# Shaping a nanobody against a Chryseobacterium sorting-domain protein

The surface this nanobody covers is made mostly of β-strands and their connecting loops, with a mix of aromatic, polar and charged side chains. It belongs to a Por secretion system C-terminal sorting domain-containing protein from the Chryseobacterium group. However believable they look, all structures and binding effects here are computed rather than measured.

Target sequence: MKNIMKLSLLIGAFLISTSFSAKDGVFSISLGEVTAKTLHFEVSNAQNVSLYLYDDKKGEIYSENTGNREVVEKSYDLSNLTEGNYYLVAESAIKIEKYKVTIGKDGKVVADKTPVSAINKPEYTINKNVVKLKMSNVAGDVKVSIYDTANNTYYSKDNVAKDGLIDLTFDLNPENPETYIINVEKDGDNFSRMISLK

Starting nanobody: QVQLQESGGGLVQPGGSLRLSCAASGSISSFRDAGWYRQAPGKQREPVAISYLFDSSDYAEPVKGRFTISRDNAQNKVYLQMNSLKPEDTAVYYCWLKLSVRRSSSWGQGTQVTVSS

Predicted starting complex, target first:
Amino acid sequence: MKNIMKLSLLIGAFLISTSFSAKDGVFSISLGEVTAKTLHFEVSNAQNVSLYLYDDKKGEIYSENTGNREVVEKSYDLSNLTEGNYYLVAESAIKIEKYKVTIGKDGKVVADKTPVSAINKPEYTINKNVVKLKMSNVAGDVKVSIYDTANNTYYSKDNVAKDGLIDLTFDLNPENPETYIINVEKDGDNFSRMISLK
Amino acid sequence: QVQLQESGGGLVQPGGSLRLSCAASGSISSFRDAGWYRQAPGKQREPVAISYLFDSSDYAEPVKGRFTISRDNAQNKVYLQMNSLKPEDTAVYYCWLKLSVRRSSSWGQGTQVTVSS
């Protein structure tokens, strides 16, 4: 590759690389200042990221997906929201992050720039009736439950991460039921996976 | 509050096809996980197909290769294409929806699928 072609390829590779490099859901969020009751933030590596705002008591207020973008800048106007606790949530296939936004009685909006919850989602490897469950960068406990479609429970235990790792292996009985559900609960969030044995 | 409306059920001969549709309405901007469950007479309700938020799906073993779940996030719709139907597929089929990792699931009223010669 010539130096001129290498420079052109670097420009082209930079454009192509930035278009293709962010398909695994490893986003980053940068919260800006709250101005005029508007929350400003940027999402980097923003391919297929779900963004939503929810009320602690009333549920989801707004949601969107970033589509197929490298960087997304957002401004959420909160001026029509009442006093309460709200959460800005960013979620991809591999992780979920939550940021607390508080609206006081005086209408003052405060957004914490440090997430109140950041969870790397459970990863599953299924080989016949053997299921391996891994989670990385875990602080504290996760509750893992395995049950069937009739809600018979086969496992339910709080699991403490070892050096930030949850690494569990289950050998499930393929002889009734044919279908299991594995649920991981962390920070009040639930991540379920259907396991159909064969 | 979210309302789910199923359609597309009915009577079909073995080997036939049906396409179930579920429309979600109400206080909803999007949904996280969506799927189909079924309940045959005298049996427990069982999952048939689940479409997870980020383009992955799981299928119950008896329907693999015959059923296909799909979703239209822009219109808040979920579909189940059922091919090569068998008498054992006879059941009430329920649309199922999860909006967030914290909320309980929402259920449709069900649509009857009957496969008989």

Numbering is sequential along each chain, without an antibody scheme. Mutations are always in the binder, and each round is compared with the baseline, the best design so far.

## CDR2 and the start of CDR3

Round 1 puts glutamate in place of Ile50, arginine in place of Tyr52 and methionine in place of Phe54. The predicted effect is strongly negative, with no reliable binding mode. In the baseline, binder Tyr52 rests on target Arg193 and hydrogen-bonds to the target's Met194 backbone, while Phe54 lies against target Asn48, Glu91, Ser92 and Ala93. Losing both rings may be costly, as may facing one arginine with another.

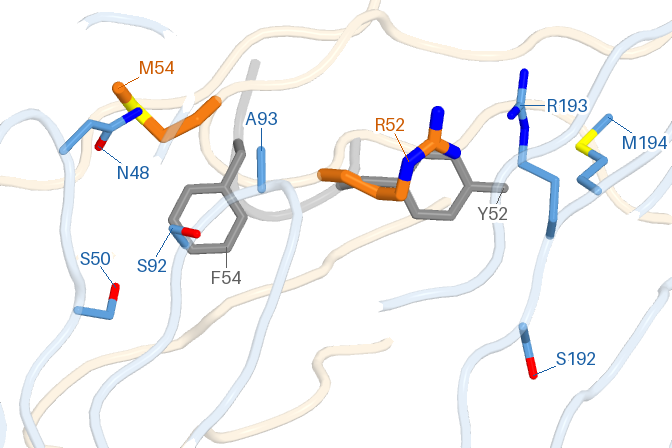
Met54 and Arg52, overlaid on the earlier pose near target Asn48, Ala93 and Arg193, with old side chains gray, new ones orange and target residues blue. Each close-up shows one of several predicted models, with close polar atoms joined by dashes; the text goes by what most predictions agree on, which may be fewer bonds.

Round 2, arginine in place of Leu99, is expected to leave affinity about unchanged, so the baseline stays. Leucine only grazes target Glu60, and arginine finds no lasting partner despite the opposite charge.

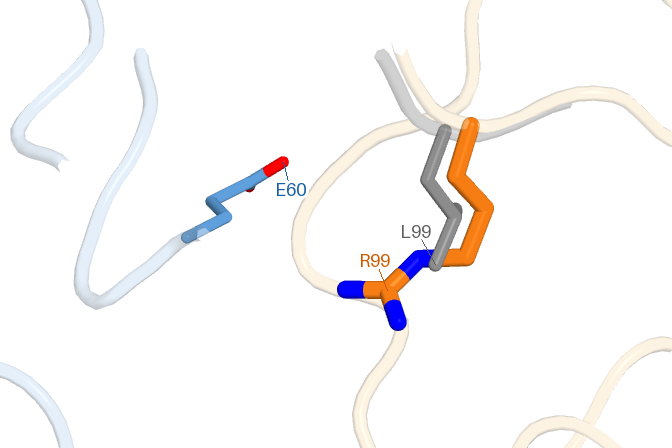
Arginine in place of Leu99, with target Glu60.

Aspartate in place of Ser56, in round 3, is expected to enhance affinity and enters the baseline. Neither side chain touches the target consistently, so the contacts leave this gain unexplained.

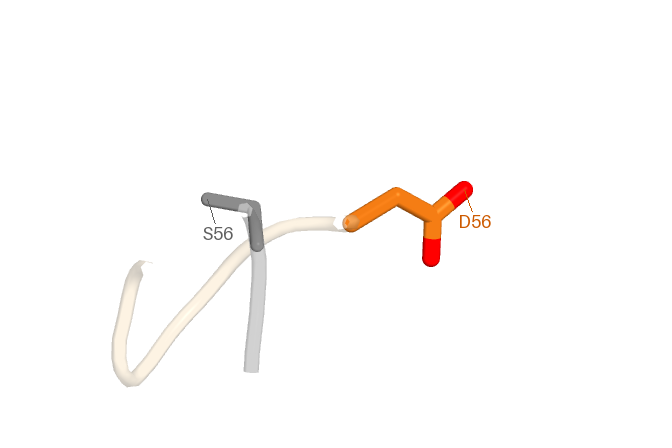
Aspartate in place of Ser56, with no target residue close enough to draw.

## The CDR1 and CDR3 contacts

With tyrosine in place of Arg102, the round 4 design is expected to be a weaker binder. The ring reaches target Tyr52, Tyr54 and Val89, but arginine's salt bridge to target Asp189 is gone. The binder also shifts and loses hydrogen bonds to the backbone of target Asn190 and Met194, which the new packing apparently cannot repay.

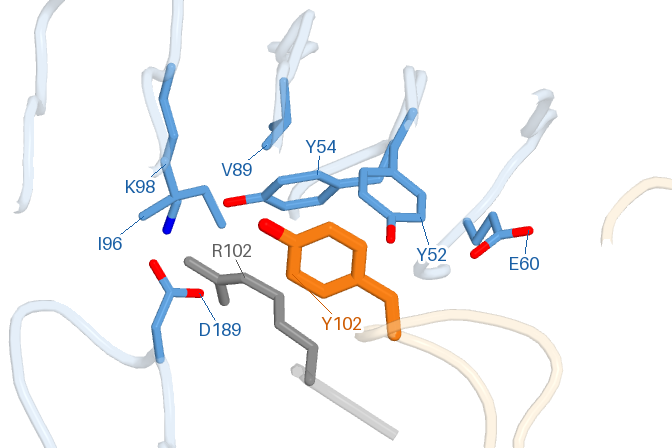
Tyrosine in place of Arg102, near target Tyr52, Tyr54, Val89 and Asp189.

Round 5 brings threonine in place of Ser29, histidine in place of Ser30 and lysine in place of Phe54. Together they are expected to reduce affinity sharply, and no dependable pose emerges. Both serines hydrogen-bond to target Ser63 in the baseline, so the mutations may disturb that pairing as well as the ring's packing.

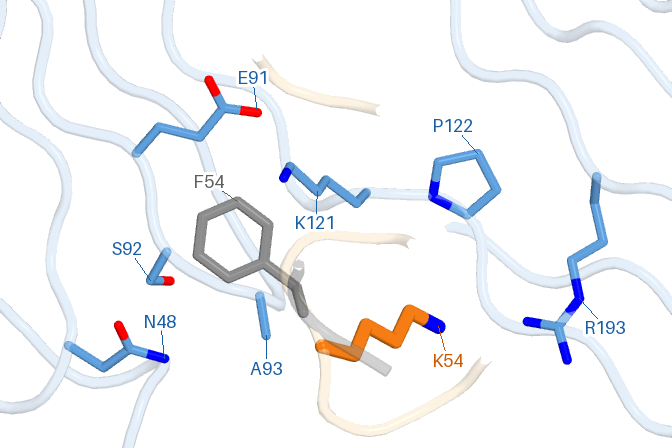
Lysine in place of Phe54, near target Asn48, Glu91 and Ala93.

For round 6, with alanine in place of Arg32, tyrosine in place of Leu53 and alanine in place of Val101, the predicted effect is strongly negative. Ala32 gives up the salt bridge to target Glu91, and Ala101 loses valine's contacts with target Asn190 and Phe191. Tyr53 hydrogen-bonds to target Asn65 instead of Asn48, probably too little compensation.

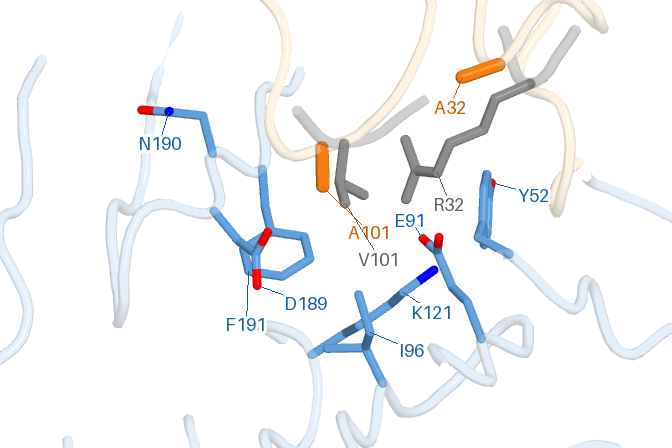
Ala32 and Ala101, near target Glu91, Asp189 and Phe191.

Round 7 has alanine in place of Ser30 and serine in place of Phe54, and is expected to be a much weaker binder. Ala30 touches target Ser63 without hydrogen-bonding, and little Ser54 reaches only target Ala93. The binder shifts, gaining contacts through Arg32 but losing others, which suggests a poorer fit overall.

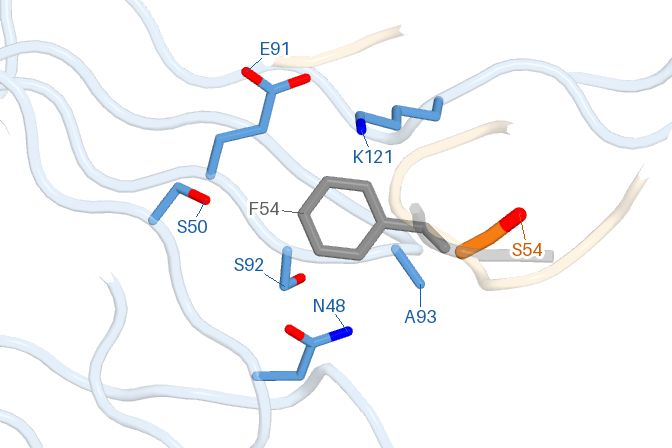
Serine in place of Phe54, near target Asn48, Glu91 and Ala93.

Round 8 combines methionine in place of Ser30, glycine in place of Ser100 and tyrosine in place of Arg102. The predicted effect is positive, and all three join the baseline. Flexible Met30 spreads over target Ser50, Tyr52 and Ser63 to Asn65. Gly100 gives up a hydrogen bond to target Glu60, while Tyr102 lies against target Tyr54 and Asp189.

Binder Arg32 now forms a salt bridge to target Asp189, and Val101 moves toward target Val89 and Ile96. This rearrangement may explain why a tyrosine that scores poorly alone is accommodated here, though no single mutation can take the credit.

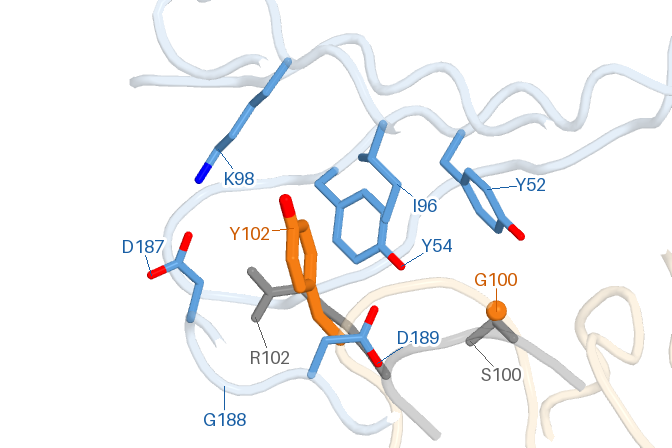
Tyr102 and Gly100, near target Tyr52, Tyr54 and Asp189.

## CDR2 along target Arg193 and Met194

In round 9, glutamate in place of Tyr52, serine in place of Tyr59 and glutamine in place of Lys98 are expected to reduce affinity greatly. The model finds no convincing pose. Glutamate could in principle pair with target Arg193, but it lacks the ring's broad face, and neutral glutamine cannot keep lysine's salt bridge to target Asp189.

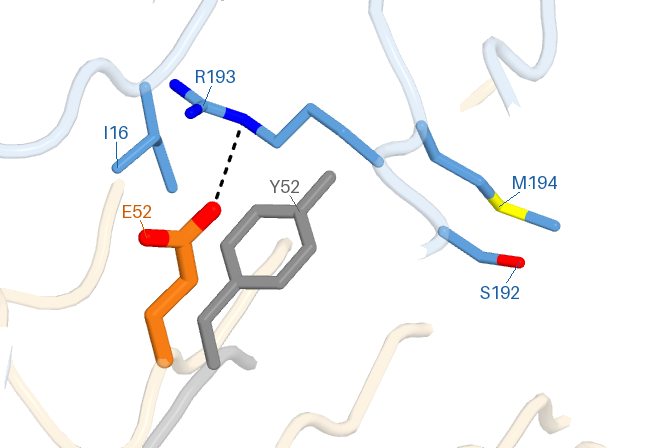
Glutamate in place of binder Tyr52, near target Arg193 and Met194.

Round 10 uses leucine in place of Ile50, valine in place of Phe54 and glutamate in place of Asp55. It is expected to be a far weaker binder. Leu50 still touches target Met194, and Glu55 keeps the salt bridge to target Arg193. Suspicion therefore falls on Val54, which reaches only target Ala93, although Met30 also loses much of its packing.

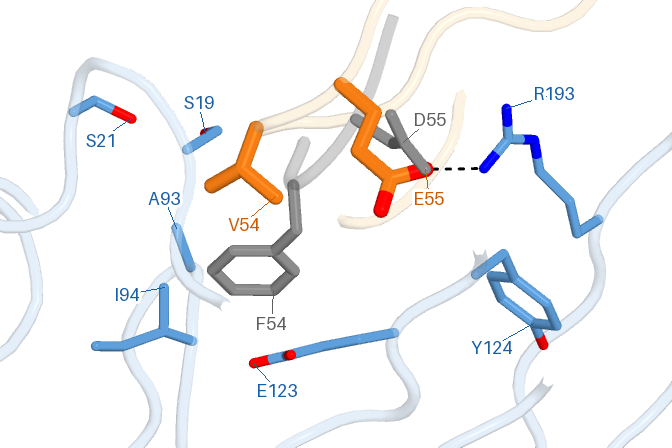
Val54 and Glu55, with the old binder overlaid on the new pose, near target Ala93 and Arg193.

## The face around target Tyr52 and Glu91

Round 11 introduces leucine in place of Met30, lysine in place of Gly100 and isoleucine in place of Arg103. The predicted effect is heavily negative, and the pose is uncertain. Isoleucine cannot reproduce arginine's salt bridge to target Glu60, while lysine may crowd target Tyr52 and Tyr54, which glycine just brushes.

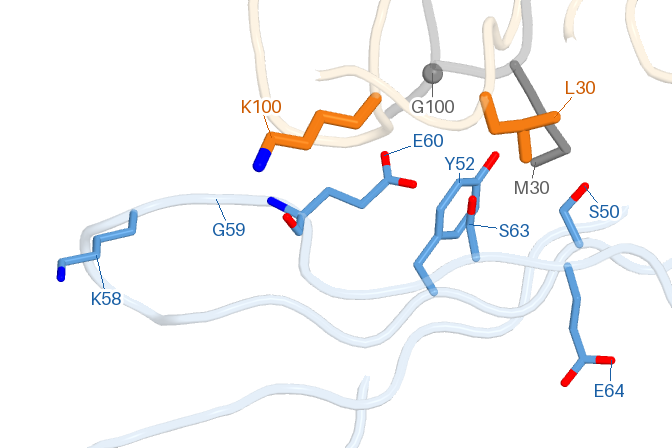
Leu30 and Lys100, near target Tyr52, Glu60 and Ser63.

Serine in place of Arg32, alone in round 12, is expected to reduce affinity drastically. Arginine bridges target Glu91 and Asp189, hydrogen-bonds to the target's Asn190 backbone and leans on target Phe191. Serine merely skims target Tyr52. Length and positive charge seem to matter here, despite the like charge of nearby target Lys121.

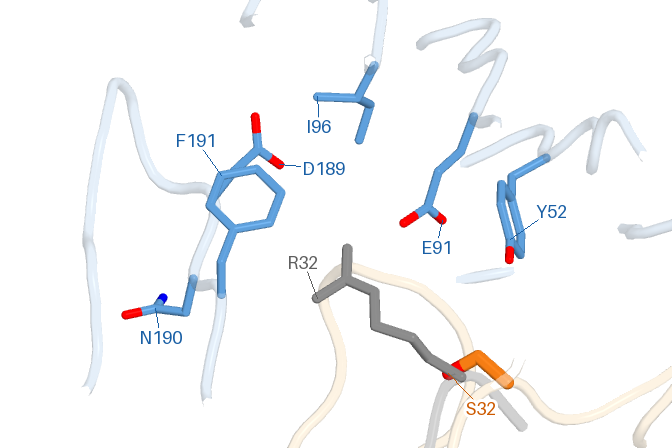
Serine in place of Arg32, near target Glu91, Asp189 and Phe191.

Round 13, isoleucine in place of Phe54, is expected to give a much weaker binder. No trustworthy pose remains. Since both side chains are hydrophobic, the patch around target Asn48 and Ala93 probably wants the reach and flat shape of a ring.

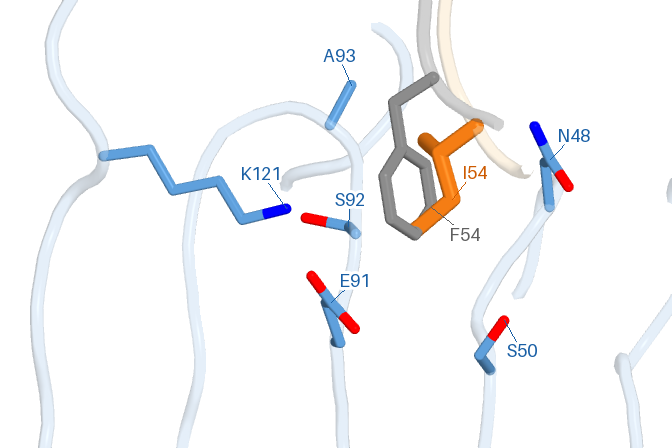
Isoleucine in place of Phe54, near target Asn48, Ser92 and Ala93.

In round 14, with phenylalanine in place of Met30, phenylalanine in place of Arg32 and methionine in place of Tyr59, the predicted effect is strongly negative. The model cannot place the binder with confidence. Phe32 has no charge to offer the target's acidic pair, which may be explanation enough, so little can be inferred about the other two mutations.

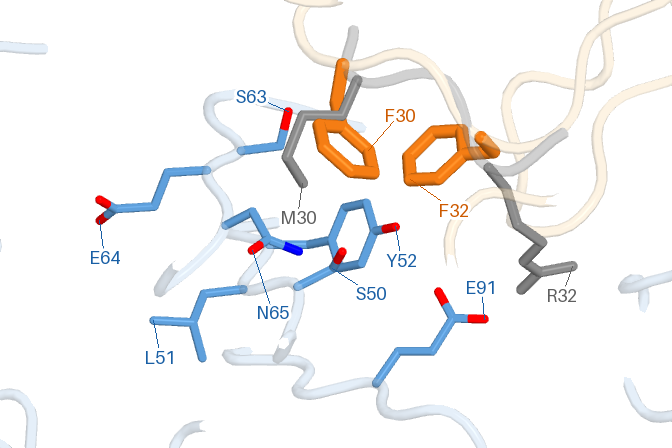
Phe30 and Phe32, overlaid on the earlier pose near target Tyr52, Ser63 and Glu91.

Alanine in place of Gly100, in round 15, is expected to reduce affinity substantially. The added methyl touches target Tyr52, but Arg32 loses its salt bridge to target Asp189, and Met30 leaves target Ser50. Serine occupies this position in earlier baselines, so the rearranged loop may have come to depend on glycine's small size or backbone freedom.

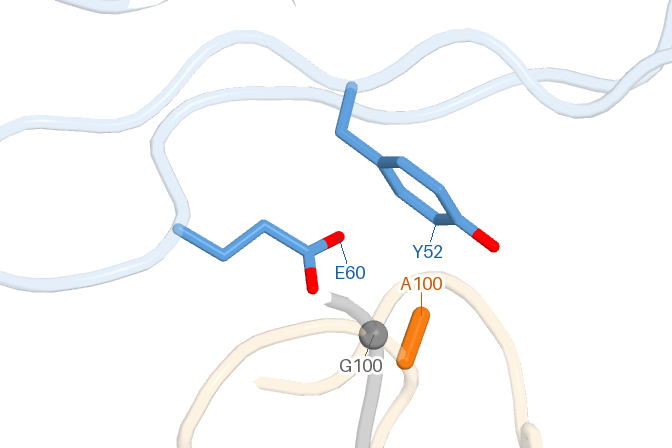
Alanine in place of Gly100, near target Tyr52 and Glu60.

Round 16 pairs tyrosine in place of Phe54 with proline in place of Val101. It is expected to enhance affinity, and both are kept. Binder Tyr54 retains the ring's packing and adds hydrogen bonds to the backbone of target Asn48, Ser50 and Glu91 and to the Ser50 side chain. Pro101 preserves valine's contacts with target Tyr52, Tyr54, Val89, Glu91 and Ile96, and may stiffen the loop. Tyr102 leaves target Tyr54 for target Ile96, Lys98 and Ser117. The two mutations' contributions cannot be separated.

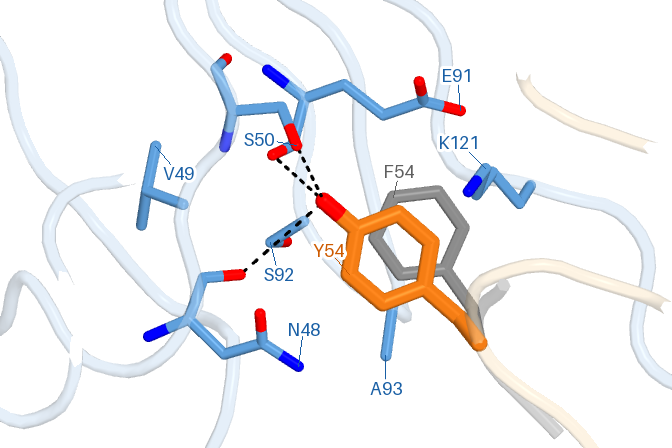
Tyrosine in place of Phe54, near target Asn48, Ser50 and Glu91.

## The whole interface

The best design carries Met30, Tyr54, Asp56, Gly100, Pro101 and Tyr102. It has a confidently modelled interface and is expected to be a much stronger binder than the start.

Its sequence: QVQLQESGGGLVQPGGSLRLSCAASGSISMFRDAGWYRQAPGKQREPVAISYLYDDSDYAEPVKGRFTISRDNAQNKVYLQMNSLKPEDTAVYYCWLKLGPYRSSSWGQGTQVTVSS

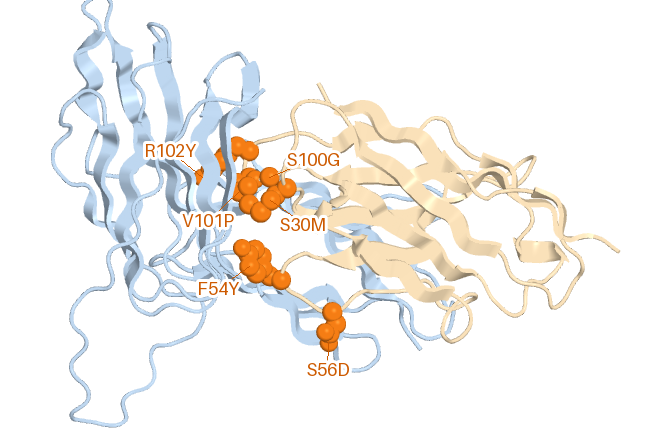
The final complex, with the target pale blue, the binder pale orange and side chains that differ from the start as orange spheres.

The predictions favor an aromatic ring at binder position 54, with tyrosine adding hydrogen bonds, and arginine at 32 to span target Glu91 and Asp189. They also favor glycine at 100 within the combination of flexible Met30, compact Pro101 and aromatic Tyr102. Asp56 is favored without an evident contact.

Around this core, the best model pairs binder Tyr52, Asp55 and Asp58 with target Arg193, binder Lys98 with target Asp189, and binder Arg103 with target Glu60, though none of these is tested alone. The predictions argue against a non-aromatic residue at 54, an uncharged one at 32, any enlargement of Gly100 in the final loop, and tyrosine at 102 without its accompanying mutations.